Interviewer: The target is a bacterial cupin, with this sequence: MRIDAASIERLEIPEAALECAASWDIEVVALDDLPLPRTDLADWLGCVQAHPHTDPSWGESIFLTLAVQANHLFEVMVAPGFVTSMTVRPGDLFAFSPLKHHWLRPQGDDGFLCVQWTLPKSDFLKTYREIRKGLEAIGVRSTKVPAIQSAWKASIGEETQ

The starting minibinder is: GAYLEVQADYTDDGNILVQYYLYDEEVDDPVYSDLVVAKPDEVDDGILKLKLIDEFDEVIIYVKGDDLEIEINLN

Predicted complex (target, then binder):
Amino acid sequence: MRIDAASIERLEIPEAALECAASWDIEVVALDDLPLPRTDLADWLGCVQAHPHTDPSWGESIFLTLAVQANHLFEVMVAPGFVTSMTVRPGDLFAFSPLKHHWLRPQGDDGFLCVQWTLPKSDFLKTYREIRKGLEAIGVRSTKVPAIQSAWKASIGEETQ
Amino acid sequence: GAYLEVQADYTDDGNILVQYYLYDEEVDDPVYSDLVVAKPDEVDDGILKLKLIDEFDEVIIYVKGDDLEIEINLN
């Protein structure tokens, strides 16, 4: 799902969050009083790139990521020898498992900056609906993003041929 | 309500590739999606059981030769 670019531009991004996007390593900054839903579950997260890693401390969670600044490939090793790939741009809203190896590769000069919610895996849909409703209330709109299906087929083809 | 779309296929290596999409009836797009790869030795007596997400903690794939049949259970 992708959030409308005009809605993203209405977010007042603190300087500390913008500085995260220029960091070589992943940096996390607390959300202040922004008109975003469920800020109790969310942080600013930024980096120039991210090396392959897992986040095992969050094994009972799903990460829900709203890209605010991005021109990156987000890639996940779903199993040994199988990699999914998705182009991430401003407004993209996507969820992934922190237990799988994942990484970010820059496709340009922009750093990556996002709002990332940590959602309970066992109650994901309820929490997601609360976040989605809150985003819609501040005028955030979405478009369809079919990237995961395309990445699946490409990774399988590259693996076998 | 919520529902899951599941597709299962064999890989060239003989593994079982399971792709799933979680839908919320209030939203047109999937709210979560992932891929799981299972090895043949994870199949027990023609049955592969998977825990995916949320209330879908039991998805059953029946392995019948070249055919893969899917059963989705709600908890």
């Amino acid at each position: 799902m992708r959030i409308d670019a005009a809605s993203i531009e209405r977010l007042e991004i603190p300087e500390a969050a913008l500085e995260c996007a220029a960091s070589w390593d992943i940096e996390v900054v607390a959300l202040d009083d922004l008109p975003l839903p469920r800020t109790d579950l969310a942080d600013w997260l930024g980096c120039v790139q991210a090396h392959p890693h897992t986040d095992p401390s969050w094994g009972e969670s799903i990460f829900l990521t709203l890209a605010v600044q991005a021109n990156h490939l987000f890639e996940v090793m779903v199993a040994p020898g199988f990699v999914t790939s998705m182009t991430v741009r401003p407004g993209d809203l996507f969820a992934f498992s922190p237990l799988k190896h994942h990484w970010l590769r820059p496709q340009g000069d922009d750093g990556f900056l996002c709002v990332q919610w940590t959602l309970p895996k066992s109650d994901f849909l309820k929490t997601y609906r609360e976040i989605r409703k809150g985003l819609e209330a501040i005028g955030v709109r979405s478009t369809k993003v079919p990237a995961i299906q395309s990445a699946w087929k490409a990774s399988i083809g590259e693996e076998t041929q | 309500g919520a529902y899951l779309e599941v597709q299962a296929d064999y890989t060239d290596d003989g593994n079982i590739l399971v792709q799933y999409y979680l839908y919320d009836e209030e939203v047109d797009d999937p709210v979560y999606s992932d891929l799981v790869v299972a090895k043949p030795d994870e199949v027990d007596d023609g049955i592969l059981k998977l825990k995916l997400i949320d209330e879908f903690d039991e998805v059953i794939i029946y392995v019948k030769g070249d055919d893969l049949e899917i059963e989705i259970n709600l908890n």

Designer: The structures and binding outcomes here are all computed, so they are plausible guesses rather than measurements.

Interviewer: Describe what the binder replacements N15D and D24R do to binding.

Designer: Decline, predicted to be large. Binder D24 forms a salt bridge with target R129, while N15 has no steady contact. Arginine would put like charges together, which may explain why the variant has no reliable placement.

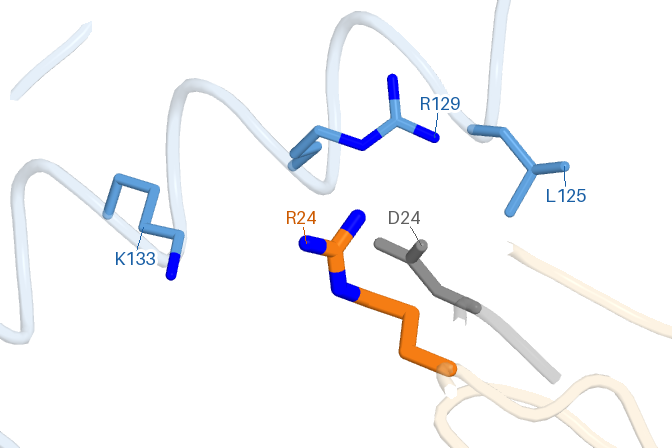
D24R is shown near target L125, R129 and K133, with the old side chain gray, the new one orange and target residues blue. Throughout, dashed lines are the polar contacts of just the one model drawn; some don't hold up in repeat predictions, and the text doesn't count them.

Interviewer: True or false: compared with the baseline, our best design so far, V18T with D54E changes binding very little.

Designer: True, as predicted. Binder position 18 makes no lasting contact either way. In a loop, D54 grazes target K121 and S122, and the longer glutamate rests against S122 with the same charge. The baseline stays.

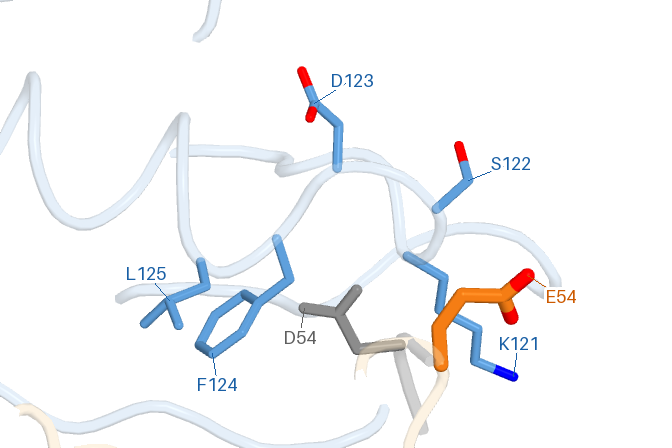
D54E is shown beside the target stretch from K121 to L125.

Interviewer: L17F with Y32V: keep or toss?

Designer: Toss; predicted binding worsens sharply, with no dependable pose. Binder L17 lies against target W152, and Y32 against I62, A95, F96 and F124. Valine probably cannot fill that hydrophobic patch as a ring does, though L17F may share the blame.

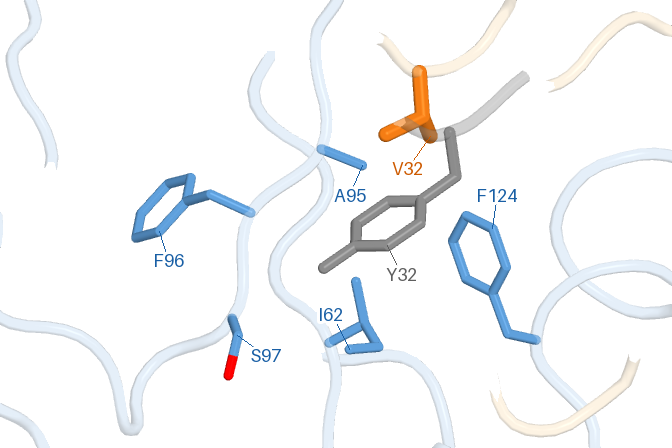
Y32V is shown among target I62, A95, F96 and F124.

Interviewer: How do D12H and D34W alter recognition of the target?

Designer: Modelled recognition becomes far worse, and the binder's placement is uncertain. Its loop residue D12 has no regular partner, but D34 pairs with target K100. A bulky, neutral tryptophan cannot supply that salt bridge.

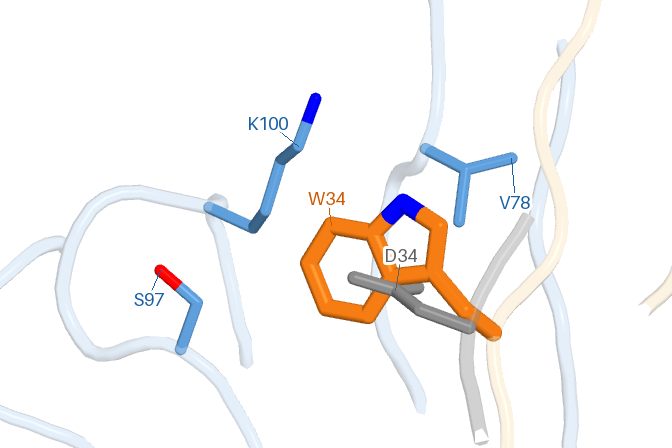
D34W is shown with target V78, S97 and K100.

Interviewer: Is D34W with V37M an upgrade?

Designer: No, a large predicted downgrade, again without a clear pose. The charge facing target K100 is gone, and a longer methionine may also disturb the fit of binder V37 against target A79 and F82.

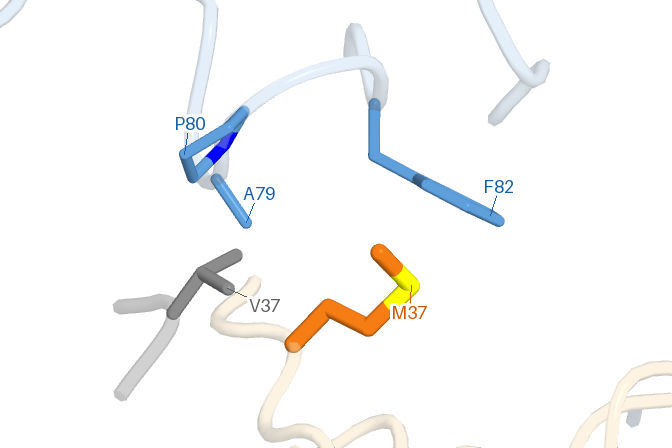
V37M is shown near target A79, P80 and F82.

Interviewer: Give me a verdict on D12E with D34H.

Designer: Decline, in the prediction. No convincing complex emerges. Binder position 12 stays acidic, so the likelier cause is histidine, which is mostly neutral and a poor substitute for aspartate opposite target K100.

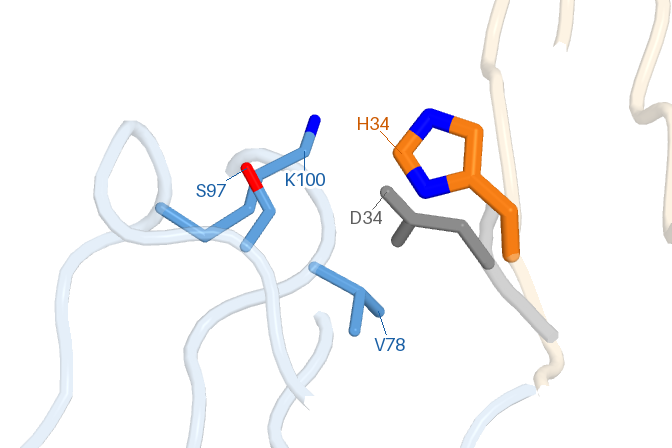
D34H is shown with target V78, S97 and K100.

Interviewer: True or false: D34Q with L35K makes little difference.

Designer: False; predicted binding deteriorates greatly, leaving the pose unresolved. Binder L35 touches target V78 and makes a backbone hydrogen bond to K100. Removing the neighbouring acid and adding lysine plausibly suits neither that greasy valine nor the positive K100.

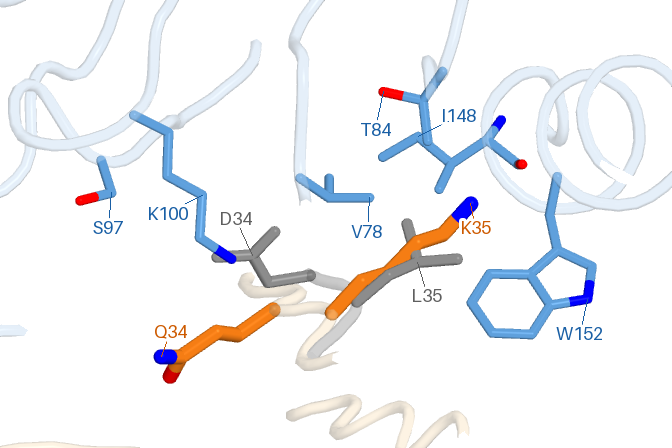
L35K and D34Q are overlaid on the earlier design's pose, near target V78, K100 and W152.

Interviewer: Keep or toss D24E with Y32H?

Designer: Toss; binding is expected to worsen, and no trustworthy pose appears. Glutamate keeps the charge facing target R129 but changes the reach, while histidine offers the patch around target F96 a smaller, more polar ring. Either could be responsible.

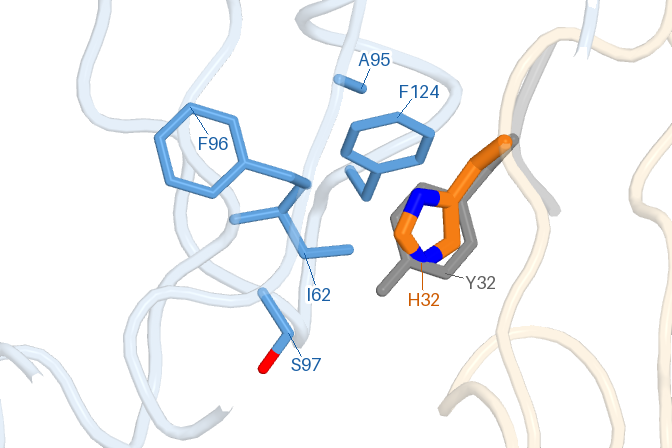
Y32H is shown among target I62, A95, F96 and F124.

Interviewer: How does recognition respond to D29E with L35A?

Designer: It is predicted to improve, so both enter the baseline. Binder position 29 gives up its contact with target K144, while A35 retains the V78 contact and the backbone bond to K100. The pose shifts, perhaps because alanine lets the third strand settle better, but this step cannot separate the replacements.

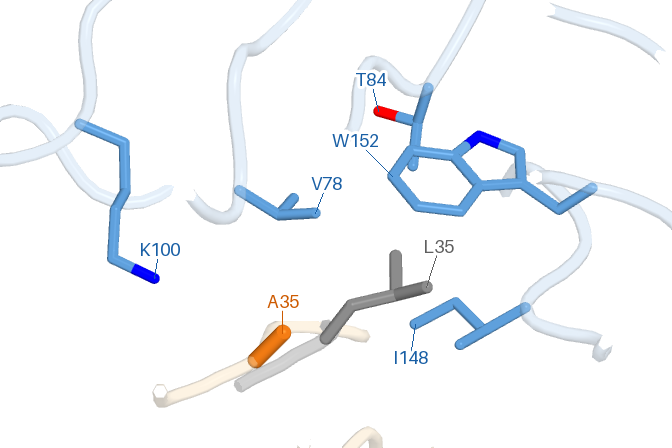
L35A is shown near target V78, T84, K100 and W152.

Interviewer: Is V31I with D34E an upgrade?

Designer: No, more of a predicted sidegrade, and neither is kept. Binder I31 adds target F124 to valine's contact with Y128, while E34 touches K100 without the salt bridge. As the pose moves, binder A2 and I53 gain contacts and E55 loses a hydrogen bond. The changes may cancel.

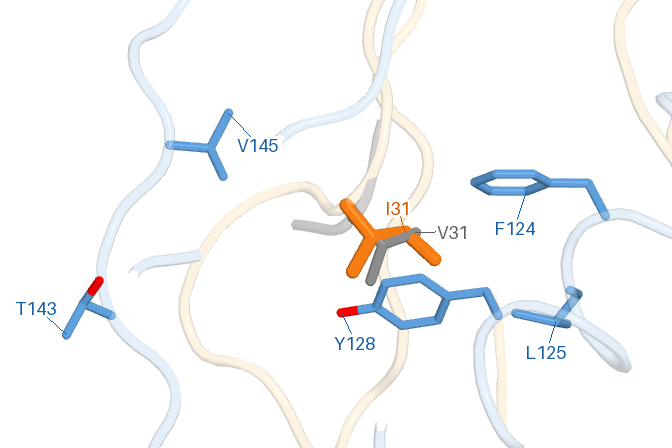
V31I is shown beside target F124, Y128 and V145.

Interviewer: Sum up D34N with E55M.

Designer: Decline, as computed. Binder N34 still meets target K100, and M55 still meets L125, but the salt bridge and the hydrogen bond to L125's backbone disappear. A new bridge from binder E26 to target R132 in the shifted pose apparently cannot compensate.

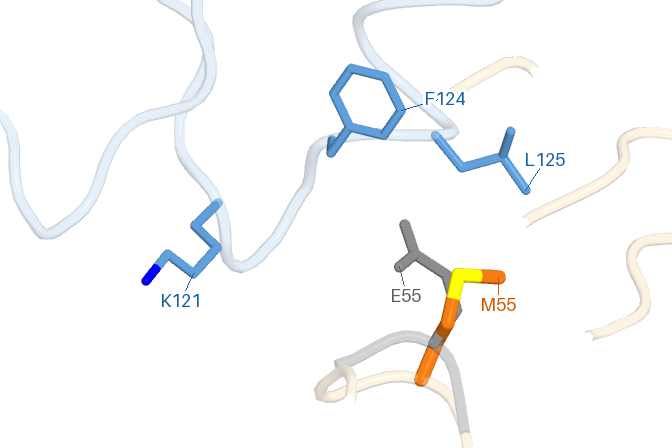
E55M is shown with target K121, F124 and L125.

Interviewer: True or false: Y20Q with E29K hardly affects binding.

Designer: False; modelled binding falls steeply, with no settled pose. Neither original binder residue holds a steady target contact, so contacts don't explain it. Lysine might be repelled by nearby target R132, or Y20 might support the binder's fold.

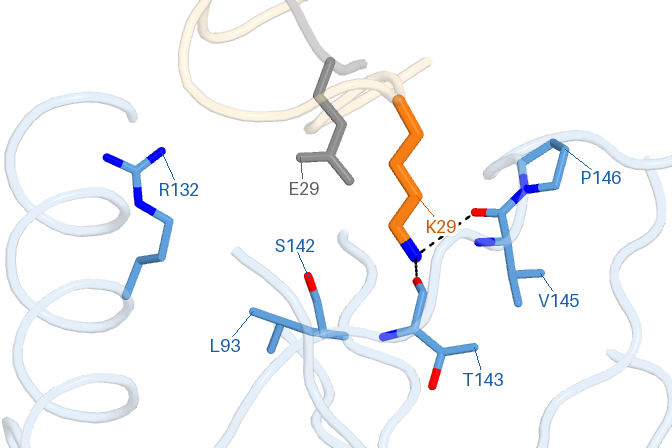
E29K is shown near target R132, T143 and V145.

Interviewer: D12Q with Q19T: keep or toss?

Designer: Either; predicted binding is about the same, so the baseline stands. Binder position 12 still lacks a partner, and position 19 trades a glancing touch on target W152 for packing against I148. Binder E26 also bridges to target R132, without evident benefit.

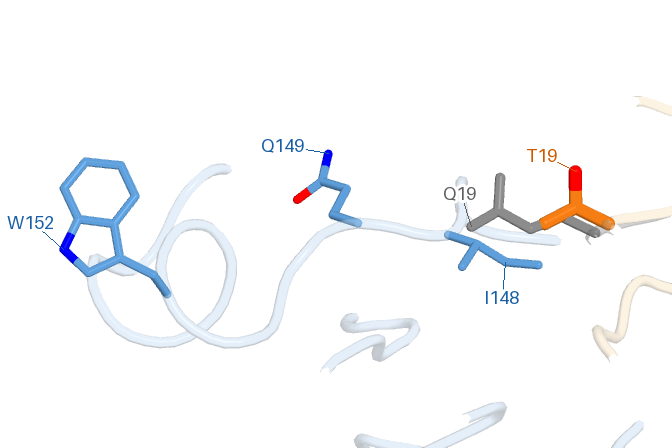
Q19T is shown with target I148, Q149 and W152.

Interviewer: How do Q19Y and P30Y alter recognition?

Designer: Predicted recognition improves, and both carry forward. Binder Y19 lies against target I148 where glutamine only brushes W152, and Y30 reaches V145 where proline has no stable contact. The rings probably cover these hydrophobic residues well, though neither earns sole credit. Binder E26 also gains a salt bridge to target R129, and E29 a hydrogen bond to T143.

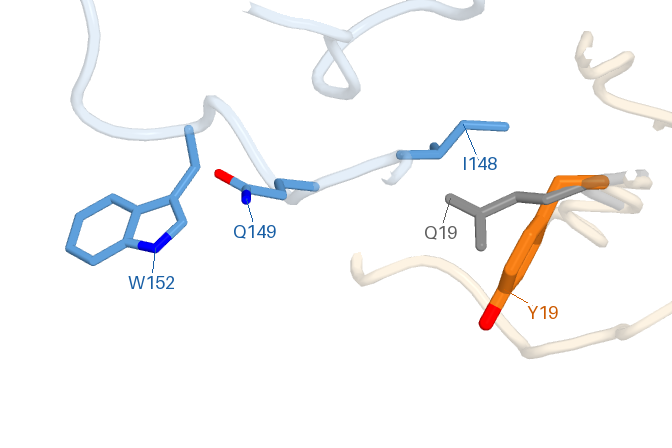
Q19Y is shown with target I148, Q149 and W152.

Interviewer: Is E29D with E55G an upgrade?

Designer: Yes, a predicted upgrade, and the new baseline. Binder D29 keeps glutamate's bridge to target R132 but drops the T143 bond, and G55 gives up contacts with target F124 and L125. Such losses don't explain a gain. A new bridge from binder E26 to target K133 may help, as may a more flexible loop.

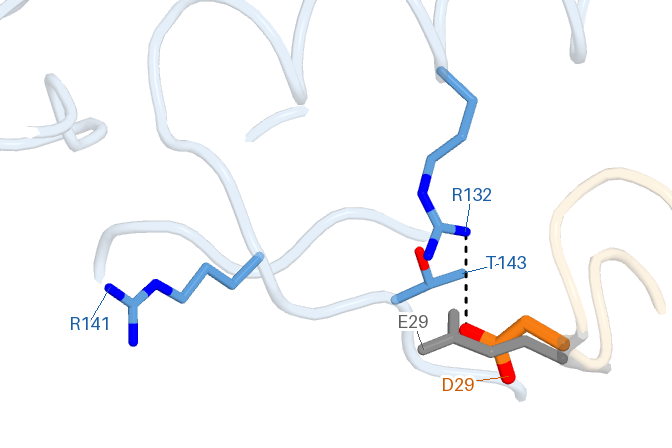
E29D is shown near target R132, R141 and T143.

Interviewer: What is your a verdict on D29N with V31E?

Designer: Decline, and a severe one in the prediction. Binder N29 swaps the bridge to target R132 for a bond to T143's backbone. E31 takes over that bridge and still lies against target Y128, where burying a charge may be costly. Binder D24 and E26 also lose packing against target R129.

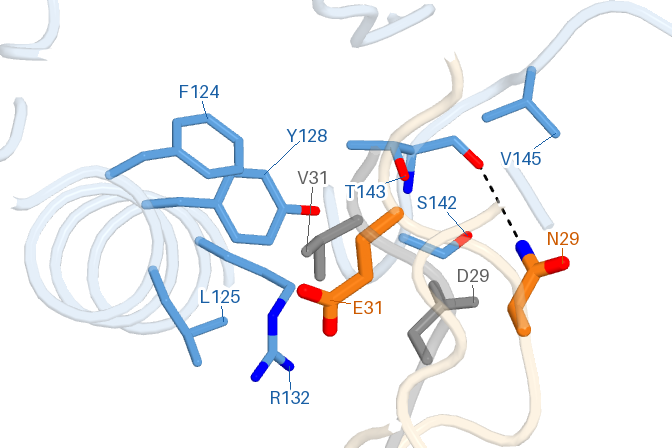
V31E and D29N are shown near target Y128, R132 and T143.

Interviewer: True or false: Y21W with A35V changes binding very little.

Designer: False; predicted binding deteriorates. Binder Y21 rests on target I148 and hydrogen-bonds to its backbone, whereas tryptophan, lacking the hydroxyl, merely skims S150. V35 adds target T84 and W152 to alanine's contacts, but the pose shifts and binder Y19 and Y30 lose their partners. Extra bulk at either site could be the cause.

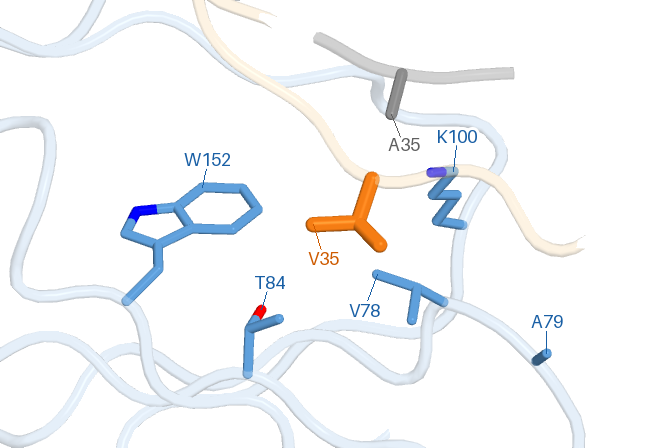
A35V is shown among target V78, T84, K100 and W152.

Interviewer: Keep or toss V27D with S33A?

Designer: Either; computed binding is essentially unaffected, and the baseline stays. Binder D27 keeps valine's contact with target R132, adding a salt bridge there and a hydrogen bond to Y128. But binder D29 loses its own bridge, suggesting a simple exchange. Position 33 only grazes the region around target V145 either way.

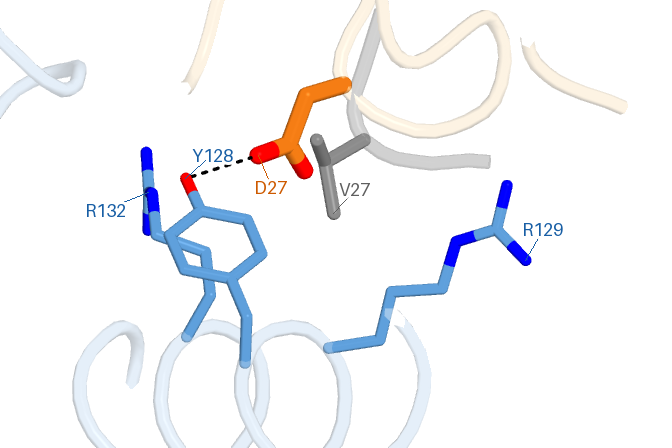
V27D is shown beside target Y128, R129 and R132.

Interviewer: Which design comes out best overall?

Designer: The one carrying Q19Y, P30Y, L35A and E55G, with position 29 back at aspartate. It is predicted to bind far better than the start, with a confidently modelled interface: GAYLEVQADYTDDGNILVYYYLYDEEVDDYVYSDAVVAKPDEVDDGILKLKLIDGFDEVIIYVKGDDLEIEINLN

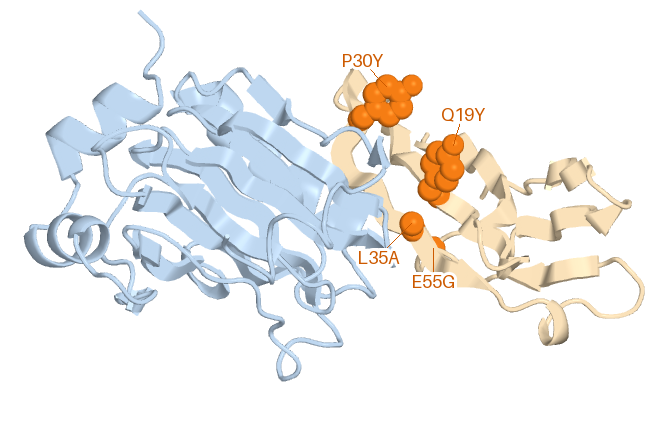
The final complex is shown with the target pale blue, the binder pale orange and side chains that differ from the start as orange spheres.

Interviewer: What does this target want from a binder?

Designer: The predictions favor strands that cover its hydrophobic surface: binder Y32 on target I62, A95, F96 and F124, Y19 and Y21 on I148, Y30 on V145, and valine or isoleucine at 31 on Y128. They also favor a small residue at binder 35, whose backbone bonds to target K100.

Around that core they favor acids: binder D24, E26 and D29 facing the target helix bearing R129, R132 and K133, and an acid at 34 facing K100. Since the replacements come in pairs, individual blame is tentative, but the predictions argue against positive charges at binder 24, 29 or 35, a charge at 31, a neutral residue at 34, or a smaller side chain at 32.